# Minibinder variants against HypA

The target was the hydrogenase maturation factor HypA from Actinomycetes.

Target sequence: MHEVALSQQLARVVARGAAGREVLSVQVEVGHLRQVVPEALRFAWSAVRKNTLQGPAELHITEIPAVIVCQECHAQTQLGEYLDFRCGQCSSREVETISGEEFRVVSIDVTPERNH

Starting binder sequence: GKWEVDEFSVKEIEDPNGKPGWKGLLRFRKDSGEVLEYPVLIPFTEEKKEEAKKEILQRMEEFKKFVLANQ

All structures and outcomes described here came from model predictions, not from experiments.

Round 1. K19N, in the binder's second strand, gave a predicted gain and became the reference. Lys19 had only grazed the target's Tyr82 and Leu83, whereas Asn19 formed a hydrogen bond with Asp84 in the same target loop. A short amide may have fitted this loop better than a long, flexible lysine.

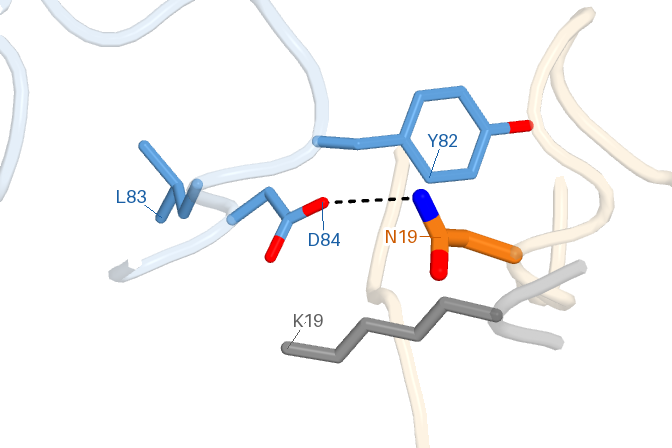
K19N beside target Tyr82, Leu83 and Asp84, with the old side chain in gray, the new one in orange and target residues in blue. The close-ups each come from a single predicted structure, whose polar contacts are dashed; the text goes by what most predictions agree on, which may be fewer bonds.

Round 2. Y38W in the third strand and F63W in the binder's helix together brought a large predicted loss. Trp38 kept the hydrogen bond to target Glu3 but no longer lay against Ala40, while Trp63 reached target Ala44 as well as Ala40 and Phe43. Hydrogen bonds to the target's Asp84 and Gln35 disappeared elsewhere, suggesting that one or both larger rings had shifted the binder.

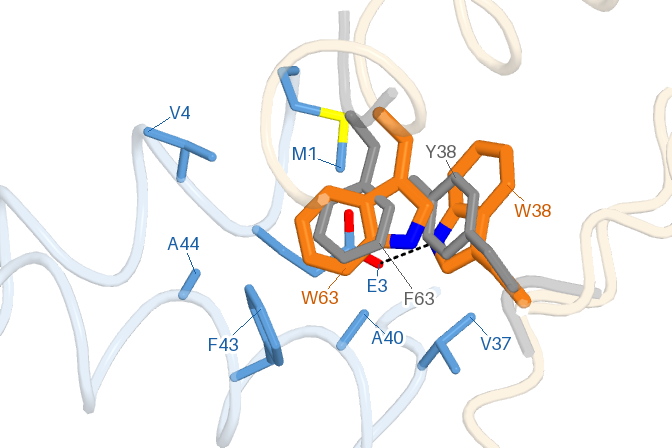
Y38W and F63W among target residues including Glu3, Val37, Ala40 and Phe43.

Round 3. With D15L in the first strand and F66M in the helix, the design was predicted to bind more weakly than the reference. Leu15 met target Tyr82 as Asp15 had. Met66 retained the target's Val4 and Ala44 but gave up Phe43 and Ala47, and binder Asn19 lost its hydrogen bond. Poorer coverage of this nonpolar surface was a plausible cause, though neither substitution was tested alone.

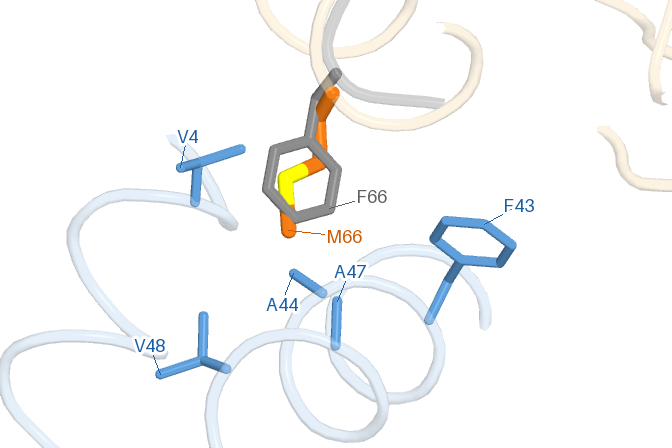
F66M with target Val4, Phe43, Ala44, Ala47 and Val48.

Round 4. Combining E14K in the first strand with Y38L left predicted binding about the same, and the reference stood. Lys14 dropped a marginal contact with target Tyr82. Leu38 still touched target Val37 but lacked the tyrosine's contact with Ala40 and its hydrogen bond to Glu3. The contacts did not explain why these losses were tolerated.

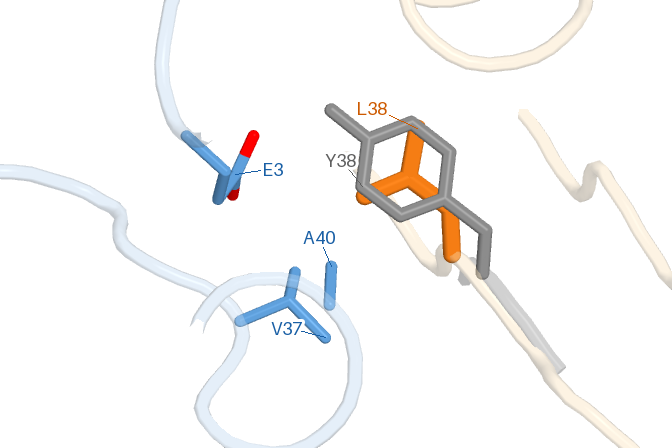
Y38L with target Glu3, Val37 and Ala40.

Round 5. A variant pairing D15L with L41E in the third strand was expected to be a weaker binder. Leu41 had rested against the target's Glu81 and Tyr82. Glu41 gained a hydrogen bond to that tyrosine, but placed a negative charge near target Glu81 and lost the backbone hydrogen bond to Gln35. Repulsion may have contributed, but so may D15L: both variants carrying it lost the contacts of binder Ile13 and Asn19 with the target's Tyr82 and Asp84.

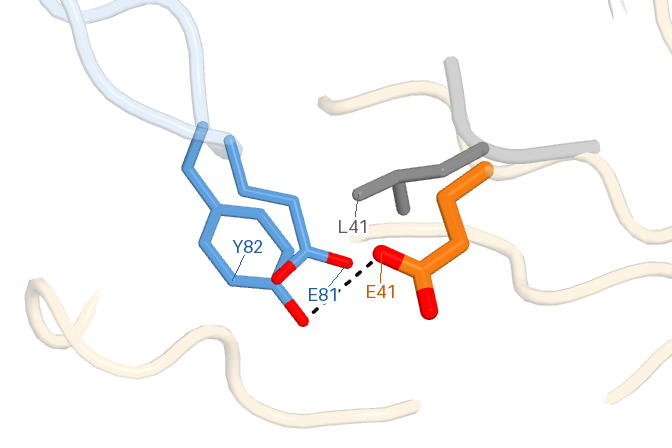
L41E next to target Glu81 and Tyr82.

Round 6. A large predicted loss followed from F66L together with N70L, in the loop after the binder's helix. Leu66 kept the target's Val4, Phe43 and Ala44 but fell short of Ala47. Leu70 touched target Phe43 in addition to Ala47, while binder Leu36 parted from target Glu39. Extra nonpolar contact at position 70 apparently could not replace the ring at 66, or carried a cost of its own.

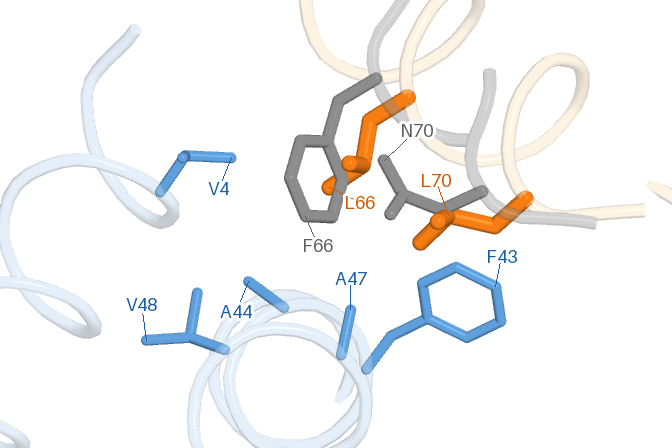
F66L and N70L with target Val4, Phe43, Ala44, Ala47 and Val48.

Round 7. The single substitution L36K, in the third strand, was predicted to make the design bind far more weakly. Leu36 had lain against Glu39 and Phe43 on a target helix. Lys36 kept only the latter and formed no salt bridge with the glutamate, and hydrogen bonds to target Gln35 and Asp84 were lost elsewhere. The site seemed to need a nonpolar side chain despite the nearby acid, perhaps because partly burying a charge is costly.

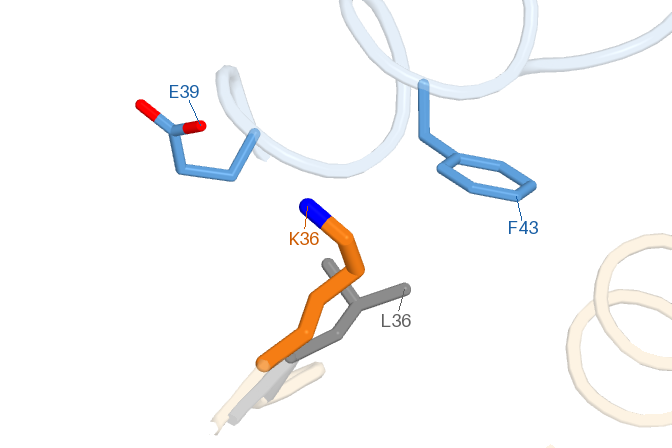
L36K beside target Glu39 and Phe43.

Round 8. Y38M with F63Q was expected to yield a much weaker binder than the reference. Met38 left the target's Glu3 and Val37 and lay along Glu39, Ala40 and Phe43. Gln63 gave up target Ala40 and Phe43 for Met1, and the backbone of binder Leu41 lost its hydrogen bond. Removing both aromatic rings probably disturbed the nonpolar center of the interface.

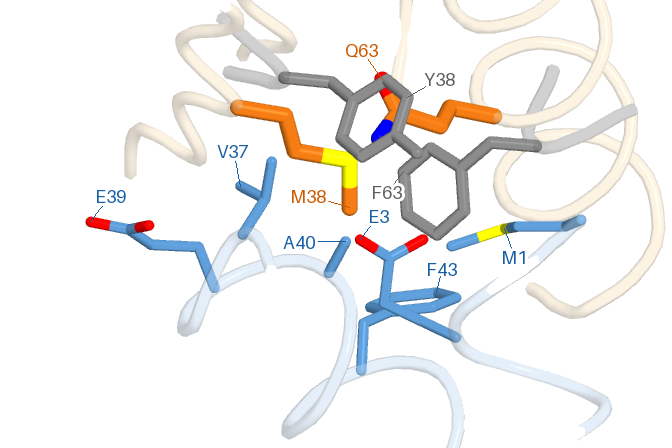
Y38M and F63Q with target Met1, Glu3, Val37, Glu39, Ala40 and Phe43.

Round 9. On its own, Y38M produced a predicted loss, though a smaller one than in round 8, implying that F63Q had added to the damage there. Met38 preserved the contacts with target Val37 and Ala40 but not those with Glu3. Leucine had also lacked the Glu3 hydrogen bond in round 4 without an evident penalty, so methionine's flexibility, or the accompanying E14K in that round, may have made the difference.

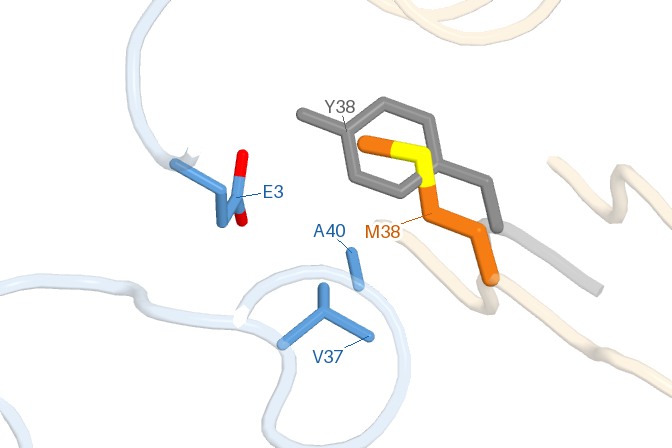
Y38M with target Glu3, Val37 and Ala40.

Round 10. The design carrying G21V in the second strand and E62D in the helix was predicted to bind more tightly, and both substitutions entered the reference. Val21 brushed target Tyr82, where glycine had made no lasting contact. Asp62 stayed against target Met1 without the glutamate's hydrogen bond to its backbone. These contacts offered little explanation. Valine suits a strand better than glycine and may have steadied the fold, but its effect was not isolated.

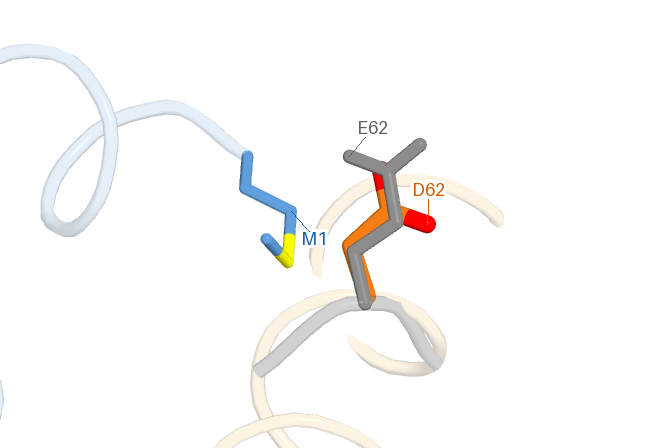
E62D next to target Met1.

Round 11. F66V resulted in a predicted loss against the new reference. Val66 still met the target's Met1, Val4 and Phe43, but did not extend to Ala44 and Ala47 as Phe66 had. Nonpolar character alone thus appeared insufficient, probably because it took a broad ring to span this surface.

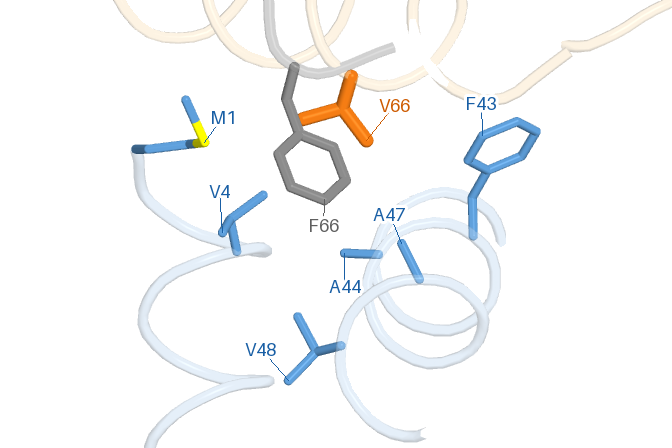
F66V among target residues including Met1, Val4, Phe43, Ala44 and Ala47.

Round 12. The helix substitutions R59Q and F66Y jointly caused a large predicted loss. Arg59 had formed a salt bridge with target Glu3, donated a hydrogen bond to the backbone of Gln35 and leaned on His2, while Gln59 made no persistent contact. Tyr66 lost the target's Met1 and Ala47. Removing the arginine's polar network and bringing a hydroxyl to a nonpolar patch could both have hurt.

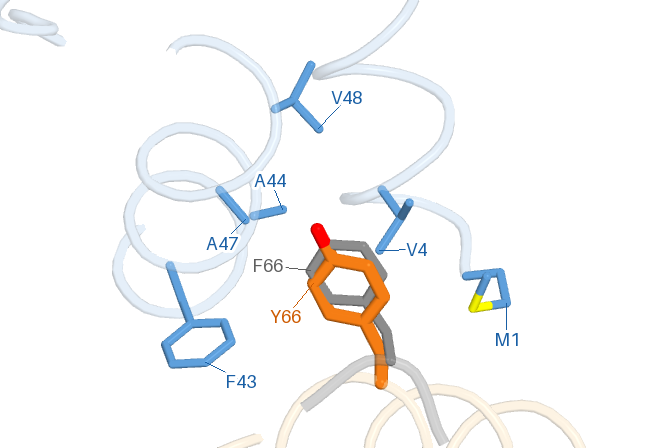
F66Y among target residues including Met1, Val4, Phe43, Ala44 and Ala47.

Round 13. Predicted binding was essentially unchanged by A52K and D62E, both in the helix, and neither was kept. Position 52 stayed clear of the target with either side chain. Glu62 restored the hydrogen bond to the backbone of target Met1, to no apparent benefit. This suggested that either acid served at position 62, and pointed indirectly to G21V as the useful change in round 10.

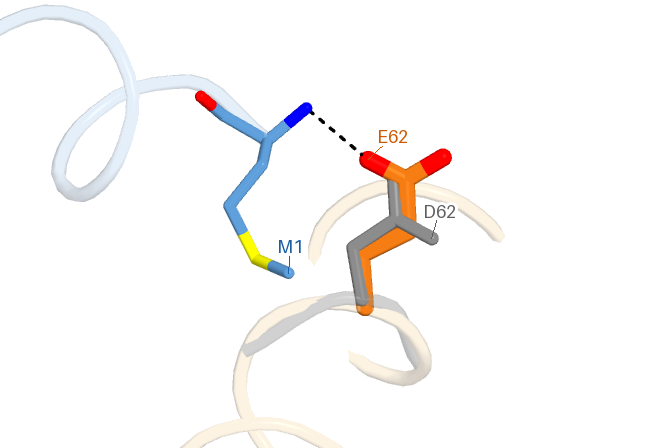
D62E next to target Met1.

Round 14. N17Q, in a binder loop, was about neutral in the prediction and was not carried forward. Asn17 had made hydrogen bonds to the target's Asp84 and Arg86, which the longer Gln17 only skimmed. Binder Asn19 also lost its bond to target Asp84. These bonds therefore seemed dispensable, and the predicted gain in round 1 may have owed something to the removal of lysine.

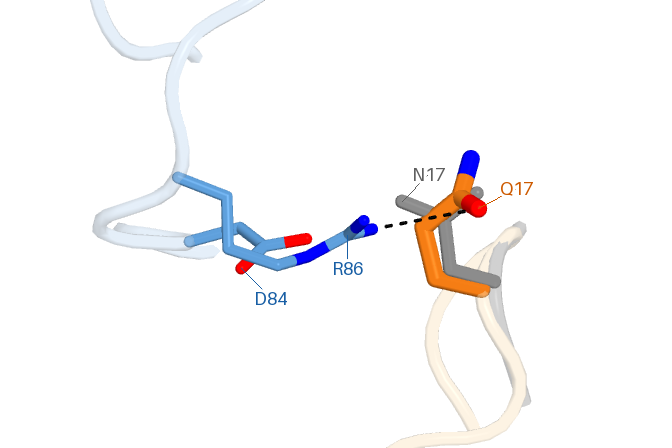
N17Q beside target Asp84 and Arg86.

Round 15. V40L, in the third strand, was expected to give a stronger binder and became the reference. Val40 had made no sustained contact with the target, while Leu40 just reached its Val37. The slightly longer nonpolar side chain may have filled spare room or improved the binder's own packing, since so light a contact hardly explained the result.

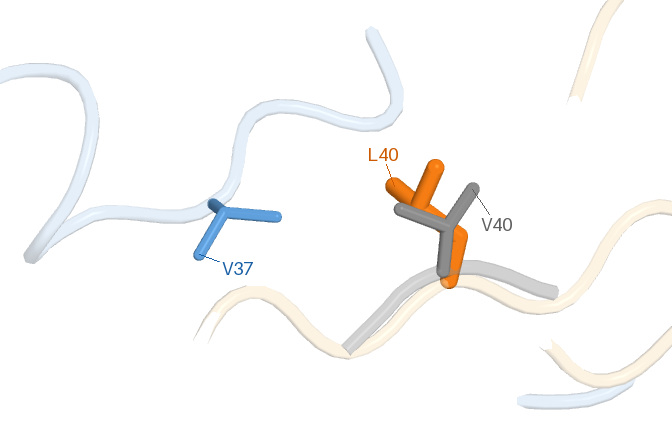
V40L near target Val37.

Round 16. L40Y, at the same position, led to a large predicted loss. Tyr40 exchanged the light contact with target Val37 for a place against Gln35, with which it formed a hydrogen bond. The bulky, polar-tipped ring probably fitted poorly in a space that accommodated valine and leucine, outweighing the new bond.

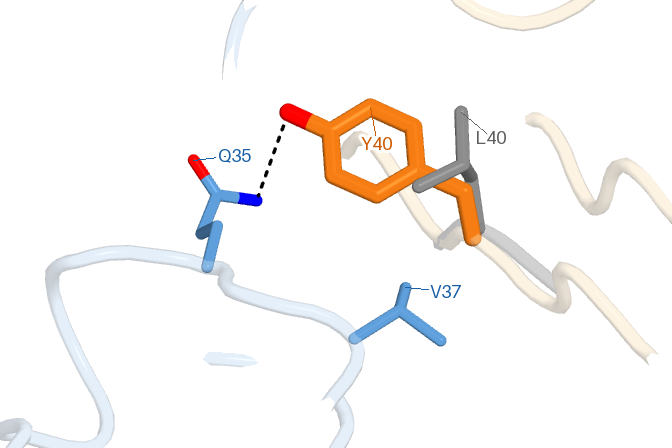
L40Y with target Gln35 and Val37.

The best design overall came from round 15 and carried K19N, G21V, V40L and E62D. It was predicted to bind far more tightly than the starting design, and its interface was modelled with confidence.

Final binder sequence: GKWEVDEFSVKEIEDPNGNPVWKGLLRFRKDSGEVLEYPLLIPFTEEKKEEAKKEILQRMEDFKKFVLANQ

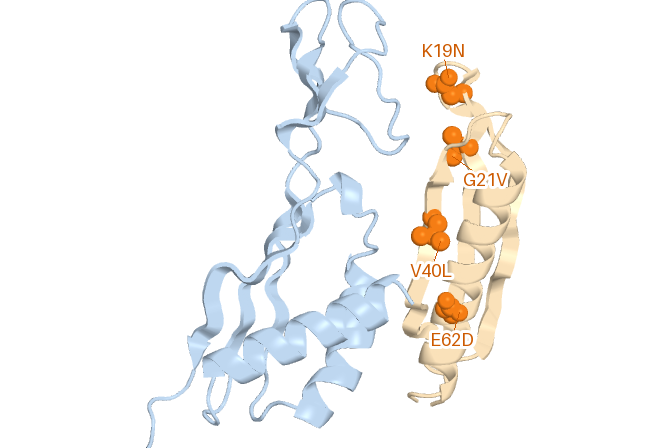
The whole final complex, with the target in pale blue, the binder in pale orange and side chains that differ from the start as orange spheres.

The predictions favored a binder that covered the target's nonpolar helical surface at Val4, Ala40, Phe43, Ala44 and Ala47. Binder Phe63, Phe66 and Leu36 did this, supported by Trp3, Val67 and Asn70. Alongside them, binder Tyr38 and Arg59 offered target Glu3 a hydrogen bond and a positive charge. Binder Leu41 presented an uncharged side chain to the target's Glu81 and Tyr82, and bonded to Gln35 through its backbone. At the binder's edges, the preferred design had asparagine at 19, valine at 21 and leucine at 40, while positions 17 and 62 appeared to tolerate conservative changes.

On the binder, the predictions disfavored lysine at 36, methionine at 38, tyrosine at 40 and valine at 66. Paired substitutions also argued, less directly, against an acid at 41, the loss of Arg59 and the other replacements tried for Phe63 and Phe66. Overall, they favored nonpolar side chains of well-matched size over added bulk or extra hydrogen bonds.